# Reading a minibinder's interface with an iron-containing redox enzyme

The starting design is a 78-residue minibinder with two helices lying against a mostly helical patch of its target, an iron-containing redox enzyme family protein from Gammaproteobacteria.

Target: MNQQDIVDRIAARCVESANTWPWLTGKMTVGMAQAWMIQHSIRNRQFSASYRPAWMSRCPDQAVVRKTIGQMLEELVYDENLKAPHTKILFEMARTLGLTDKQLHDAVPNAKTDIWHQVTENLCRNRHWIIGWLSTSLEEFVLTAIDRETNISADKWQKDLGLTDEQLFFFRYHEKADMEHAGKVVWAPIKRHVTTPELAADVLAGLDTALEASRIFYEGVMDLAAELDAQGVKLPTAA

Starting binder: GGSGDEETEEERKFDERIFKQLKDLQAKIDDIDEKLKKAKDGGDDSKETKYKKDMLDAFDQVAAKMREVIDFQMAKSR

Predicted structure:
């Protein structure tokens, strides 16, 4: 099997999955933005505390492990270029959307976020490590496969909500980081390790499961968004 | 301006300690990996089993450190 063919098949499924991102097929609302921030903050905490360590413990590729530990340090502890952890800019974006730090810290998963959690934990603990690796960076792979100069979610949030690049800095900063990791280098672990038809089939099946869990997560975001929009949530007023 | 809350001395000390501890764990993981490769090449099943367990334990410690970071951040926001 040609490893580039497997990469192309993964990328094609990632591109198609963007149709499940609700703001790409409809108008972005304040409730949707707040709901995503709340439920995503739960995912963001779990990536480094549970999922990534689980698949890394079974990963024989120390280059992948070193890169992933470095990413975990940047996300939660300290990014030398930012002079802060990425969690700081996540909370800053949430404030611009009208959320408090307490709302993110106290957030609990809704039922669909919990389903996403259970599936993701299973993929990281019980499947081939490369499926865990794909699962814990799935949105990065989707954006990489779409291969746009800017983050399509950030662009849509900006257009529909009238936000500035500074207000969307969490997305804009990660967009730059993704571009530095993007292109053919990001797929190198697939080419190095997915060398048999049996593993290729397992990886594609695991990817489909991860993408389905992602779809369910976004449905949960929309459930919460409907509640928030019904409450009349608004962006903070200028000044 | 991207000014958020000012980082306190307590927060800075915590972050520096965690960063150092994770770098030390990364070095330990590298050492375990090298030993595991040598045990596999030499056909030493007893050492291979030992070093696989050591690797699992090392990543349990990575996870525990990340949980410690999250707990610190949540306590700060209270």
């Amino acid at each position: 099997m040609n490893q580039q063919d497997i990469v192309d098949r993964i990328a094609a499924r990632c591109v198609e999955s963007a149709n499940t991102w609700p703001w790409l097929t409809g108008k972005m609302t304040v409730g949707m933005a707040q709901a995503w921030m709340i439920q995503h903050s739960i995912r963001n905490r779990q990536f480094s505390a549970s999922y990534r360590p689980a698949w890394m413990s079974r990963c024989p590729d120390q280059a992948v492990v070193r890169k992933t530990i470095g990413q975990m340090l940047e996300e939660l502890v300290y990014d030398e270029n930012l002079k802060a952890p990425h969690t700081k800019i996540l909370f800053e974006m949430a404030r611009t959307l009208g959320l408090t730090d307490k709302q993110l810290h106290d957030a609990v998963p809704n039922a669909k976020t919990d389903i996403w959690h259970q599936v993701t934990e299973n993929l990281c603990r019980n499947r081939h490590w490369i499926i865990g690796w794909l699962s814990t960076s799935l949105e990065e792979f989707v954006l990489t496969a779409i291969d746009r100069e800017t983050n399509i979610s950030a662009d849509k949030w900006q257009k529909d909500l009238g936000l500035t690049d500074e207000q969307l800095f969490f997305f804009r900063y990660h967009e730059k980081a993704d571009m530095e990791h993007a292109g053919k280098v990001v797929w190198a672990p697939i080419k190095r390790h997915v060398t048999t038809p049996e593993l290729a089939a397992d990886v594609l099946a695991g990817l489909d499961t991860a993408l389905e869990a992602s779809r369910i997560f976004y449905e949960g975001v929309m459930d919460l968004a409907a509640e928030l929009d019904a409450q009349g949530v608004k962006l903070p007023t200028a000044a | 301006g991207g000014s958020g809350d000012e980082e306190t001395e307590e927060e800075r000390k915590f972050d520096e300690r965690i960063f150092k501890q994770l770098k030390d764990l990364q070095a330990k993981i590298d050492d375990i990996d090298e030993k595991l490769k040598k045990a596999k090449d030499g056909g030493d099943d007893s050492k291979e089993t030992k070093y696989k367990k050591d690797m699992l334990d090392a990543f349990d410690q990575v996870a525990a450190k990340m949980r410690e970071v999250i707990d610190f951040q949540m306590a700060k926001s209270r």

The binder's first helix rests on target Ile69, Leu73 and Val77, and its Asp30 forms a salt bridge with target Arg66. The second helix covers target Pro53, Met56 and Leu76 and extends to target His105. All structures and outcomes here are computed predictions about the interface, not measurements.

Each design modifies the best one so far, called the template. Residues belong to the binder unless marked as the target's.

## 1. Phe19→Trp + Asp33→Glu + Ile70→Ser + Gln73→Val

Phe19, Asp33 and Ile70 rest against target Leu73, Gln62 and Arg45 respectively, while Gln73 hydrogen-bonds to the backbone of target Leu76. Do these changes favour binding or disfavour it?

Prediction: They strongly disfavour it. The binder has no reliable placement. Valine cannot make glutamine's side-chain hydrogen bond and serine offers little packing, but no single change can be blamed.

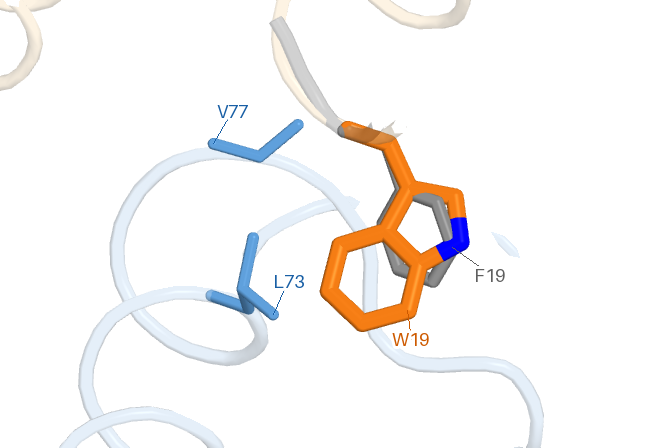
Phe19→Trp overlaid on the template's pose, with the old side chain gray, the new one orange, and target Leu73 and Val77 blue. Here and below, any dashes link polar atoms that lie close in one sampled model; the text counts only contacts that most of the models share.

## 2. Asp33→Asn + Phe59→Glu

Asp33 meets target Gln62, and Phe59, on the second helix, lies against target Met56, Ser57 and Val65. Does this pair help or hurt?

Prediction: It hurts badly, leaving the binding position uncertain. Putting a charge on a largely nonpolar patch is a plausible cause.

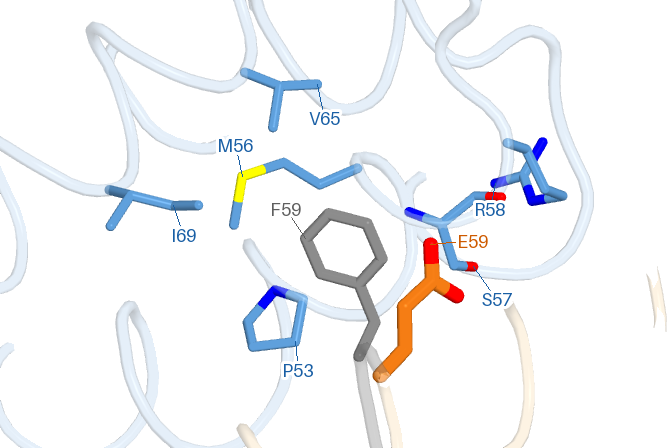
Phe59→Glu overlaid on the template's pose, near target Met56, Ser57 and Val65.

## 3. Asp15→Leu + Phe19→Tyr + Lys23→Ile + Arg67→Pro

Asp15 grazes target Val77, Phe19 and more faintly Lys23 touch target Leu73, and Arg67 hydrogen-bonds to the backbone of target Ala49. Would this variant be a stronger or weaker candidate?

Prediction: Much weaker, it seems. No dependable arrangement emerges. Proline may disrupt the second helix, though the other changes could contribute.

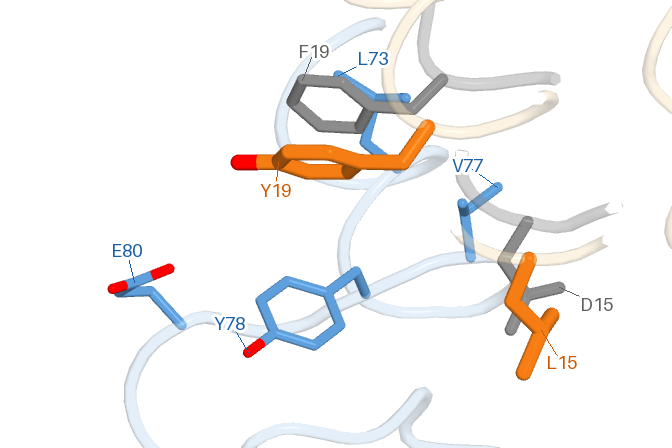
Phe19→Tyr and Asp15→Leu beside target Leu73, Val77 and Tyr78.

## 4. Gln26→Arg + Asp33→Glu + Phe59→Glu + Ala63→Gln

Gln26 contacts target Ile69, Asp33 target Gln62, Phe59 the patch around target Met56, and Ala63 target Pro53. With these swaps, does the binder hold on any differently?

Prediction: Yes, it loses much of its hold. The new contacts are unclear. Glutamate again brings charge to position 59, and glutamine may crowd position 63.

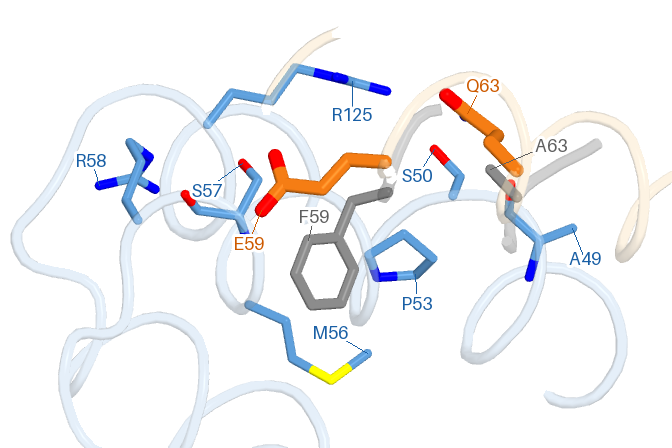
Phe59→Glu and Ala63→Gln overlaid on the template's pose, near target Pro53, Met56 and Ser57.

## 5. Phe59→Leu + Ser77→Arg

Phe59 spans target Met56, Ser57 and Val65, while Ser77 hydrogen-bonds to target His105. Is this variant worth pursuing?

Prediction: No, it is expected to bind far worse. With no trustworthy pose, either leucine's shorter reach or arginine's bulk could be responsible.

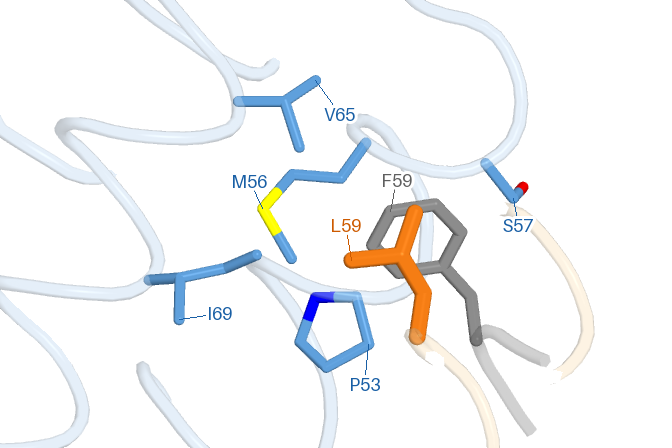
Phe59→Leu among target Pro53, Met56, Ser57 and Val65.

## 6. Thr49→Ala + Phe59→Leu

The same change at Phe59 now accompanies one at Thr49, which has no consistent target contact. Does this pairing favour binding or disfavour it?

Prediction: It strongly disfavours it, and the placement is again unresolved. Leucine, shared with design 5, becomes the likelier culprit: being hydrophobic may not suffice without a suitable shape.

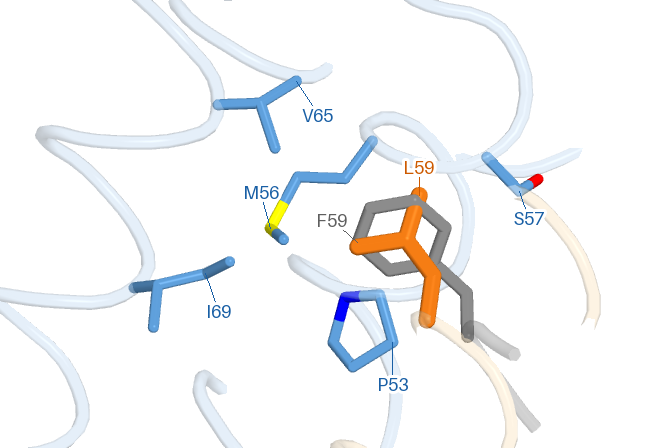
Phe59→Leu facing target Met56, Val65 and Ile69.

## 7. Ala63→Trp

The small methyl group of Ala63 sits against target Pro53. Does tryptophan help or hurt?

Prediction: It hurts greatly. The binder finds no convincing position, probably because the large ring cannot fit where the helix approaches the target so closely.

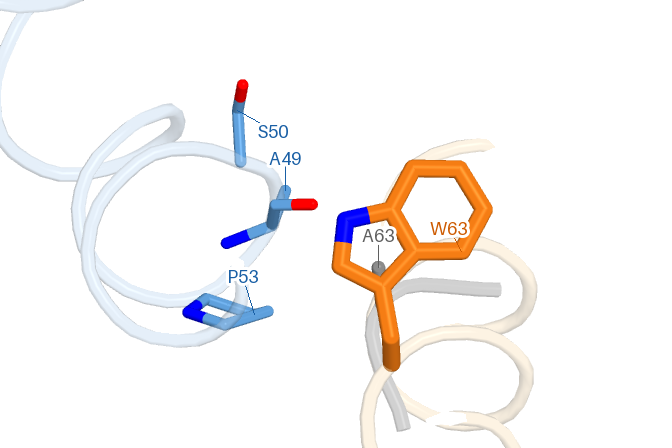
Ala63→Trp beside target Ala49, Ser50 and Pro53.

## 8. Phe19→Ile + Met55→Gln + Met66→Gln + Arg67→Met

Phe19 touches target Leu73, and Met55 brushes target Ser57 and Gln62. Met66 nestles among target Ser48, Ala49, Met72 and Leu76, while Arg67 bonds to the target's backbone. Is this a stronger or weaker candidate?

Prediction: Far weaker, it seems. The contacts cannot be read reliably, but a more polar position 66 and the loss of Arg67's hydrogen bond are both suspects.

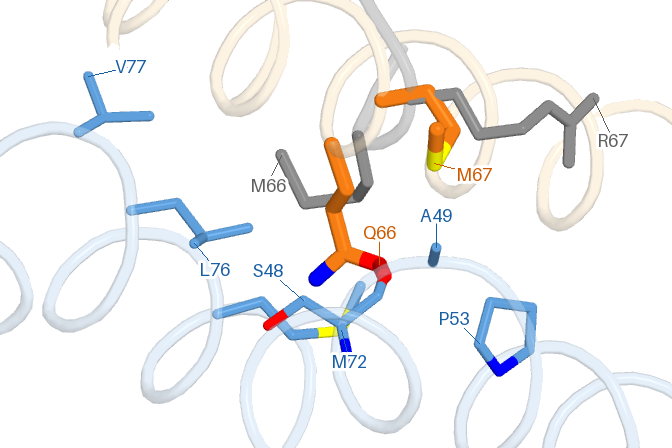
Met66→Gln and Arg67→Met near target Ala49, Met72 and Leu76.

## 9. Phe59→Glu + Met66→Tyr

Phe59 and Met66 cover the patches around target Met56 and Met72 respectively. If we swap both, does the grip change?

Prediction: Yes, it loosens sharply, with no settled pose. Charge on one patch and a rigid ring on the other may both spoil the packing.

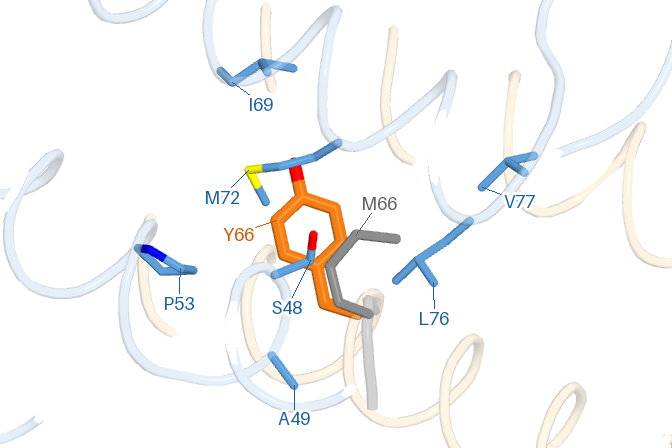
Met66→Tyr overlaid on the template's pose, near target Ser48, Met72 and Leu76.

## 10. Met66→Phe + Arg67→Phe

Both residues meet target Ala49, Met66 by packing and Arg67 by a hydrogen bond. Are two phenylalanines worth pursuing?

Prediction: No, modelled binding is far worse and the geometry doubtful. Phenylalanine cannot supply that bond, and may fit poorly where flexible methionine sat.

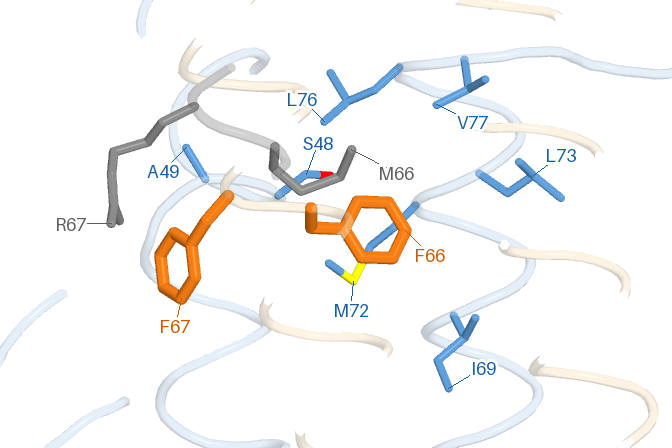
Met66→Phe and Arg67→Phe near target Ala49, Met72 and Leu76.

## 11. Phe59→Tyr

This adds a hydroxyl to the ring lying on target Met56, Ser57 and Val65. Does it favour binding or disfavour it?

Prediction: It disfavours it, though less severely than the earlier changes. The pose is uncertain, but burying a hydroxyl without a partner could explain the loss.

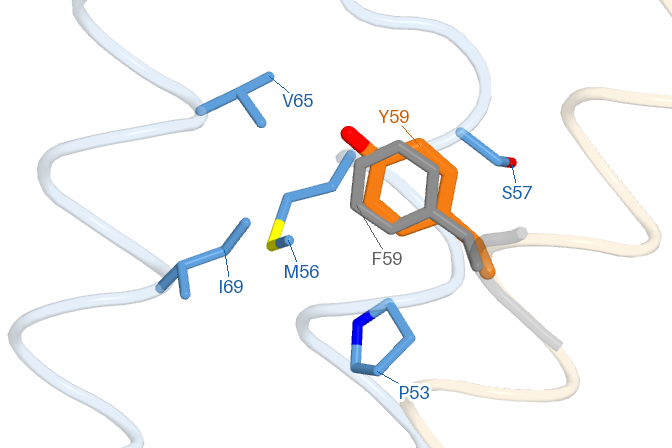
Phe59→Tyr beside target Met56, Ser57 and Val65.

## 12. Val69→Leu

Val69, on the second helix, leans on target Leu76. Does one extra carbon help or hurt?

Prediction: It hurts a great deal, and no clear binding arrangement remains. The space here probably suits only a compact side chain.

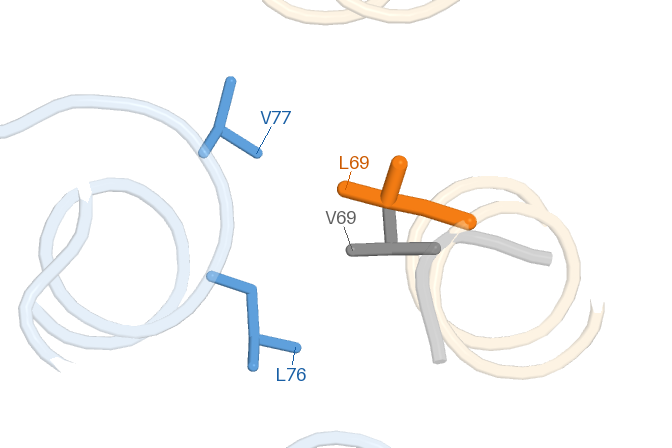
Val69→Leu next to target Leu76 and Val77.

## 13. Leu56→Ile

Leu56, also on the second helix, only skims target Ser57. Would its isomer make a stronger or weaker candidate?

Prediction: Much stronger, it seems, and this becomes the template. Ile56 touches target Ser57 just as lightly, so its contacts do not explain the gain.

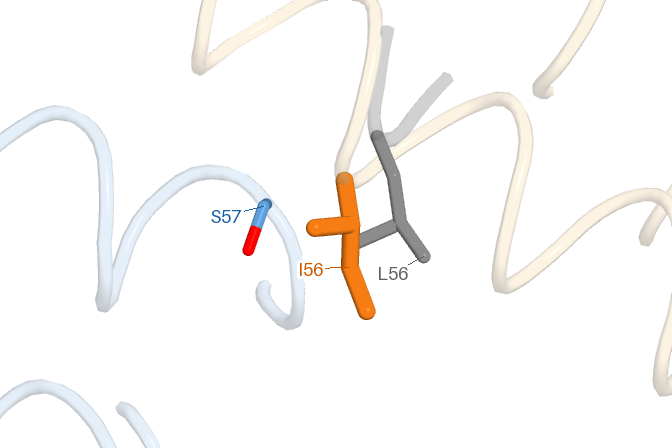
Leu56→Ile beside target Ser57.

## 14. Asp15→Arg + Phe19→Ile

In the new template's first helix, Asp15 rests on target Val77, and Phe19 on target Leu73, Val77 and Tyr78. With these swaps, does the binder hold on differently?

Prediction: Yes, it holds on better, and both changes carry forward. Arg15 lies against target Tyr78 and Ile19 against target Val77. Arginine's long, cationic side chain may suit the aromatic ring, though neither change is tested alone. Ile19 also appears in design 8, suggesting that the loss there depended on its context.

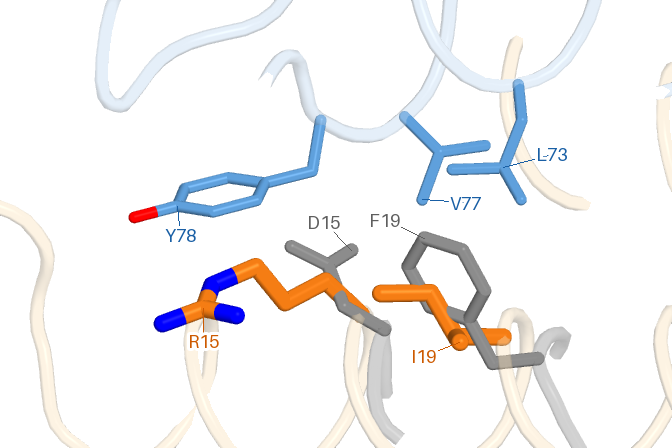
Phe19→Ile and Asp15→Arg with target Leu73, Val77 and Tyr78.

## 15. Gly4→Asp + Phe59→Met + Gln73→Arg + Met74→Lys

Gly4, in a loop, grazes target Lys88 and Glu92. Phe59 covers target Pro53, Met56, Ser57 and Val65, Gln73 bonds to the backbone of target Leu76, and Met74 touches target His105. Is this variant worth pursuing?

Prediction: Yes, it is expected to bind better and becomes the template. Asp4 makes no lasting contact, while Met59 keeps target Pro53, Met56 and Ser57. Arg73 hydrogen-bonds to the backbones of target Leu76 and Val77. Lys74 retains target His105 and adds a salt bridge to target Asp106.

Elsewhere, Lys37 and Arg67 gain hydrogen bonds to the backbones of target Pro60 and Ala49, while Met66 and Ser77 lose some packing. The added polar contacts plausibly drive the gain, but the credit belongs to the set.

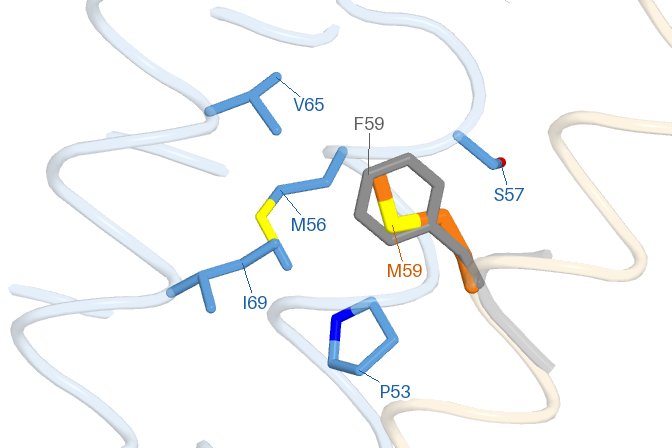
Phe59→Met against target Pro53, Met56 and Ser57.

## 16. Arg15→Lys + Ile29→Thr

Arg15 lies on target Tyr78, and Ile29 lightly brushes target Gln62, Val65 and Ile69. Does this pair favour binding or disfavour it?

Prediction: Neither, it seems, so the template stays. Lys15 keeps target Tyr78, Thr29 hydrogen-bonds to target Gln62, and Gln26 and Met66 gain packing. Lost hydrogen bonds to target Lys88 and His105 may offset those gains.

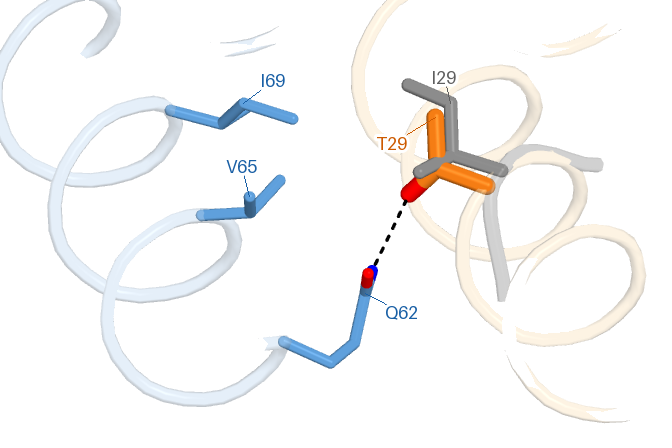
Ile29→Thr near target Gln62, Val65 and Ile69.

## What the target wants

The best overall is design 15, predicted to bind far better than the start. It carries Gly4→Asp + Asp15→Arg + Phe19→Ile + Leu56→Ile + Phe59→Met + Gln73→Arg + Met74→Lys.

Final binder: GGSDDEETEEERKFRERIIKQLKDLQAKIDDIDEKLKKAKDGGDDSKETKYKKDMIDAMDQVAAKMREVIDFRKAKSR

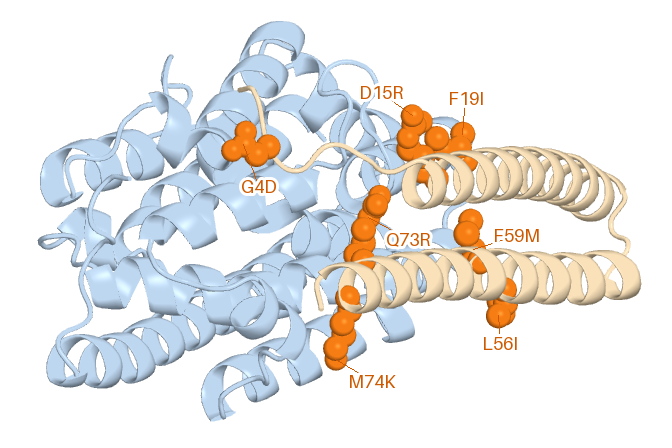
The final complex, with the target pale blue, the binder pale orange and side chains that differ from the start as orange spheres.

The predictions favour a closely fitted nonpolar face. Ile18, Ile19 and Leu22 cover target Leu73 and Val77, while flexible Met66, compact Val69 and Ile70 surround target Leu76. The patch at target Pro53 and Met56 suits a small residue at 63 and methionine or phenylalanine at 59. Isoleucine at 56 gives the one large gain traceable to a single change, despite scarcely meeting the target.

Around that face, the predictions favour Asp30 opposite target Arg66, Lys74 opposite target Asp106, arginine or lysine at 15, and long hydrogen-bond donors at 37, 67 and 73 that reach the target's backbone.

They argue most directly against tryptophan at 63, leucine at 69 and tyrosine at 59. Glutamate or leucine at 59, glutamine or aromatic rings at 66, and proline at 67 also look best avoided, though each appears only alongside other changes.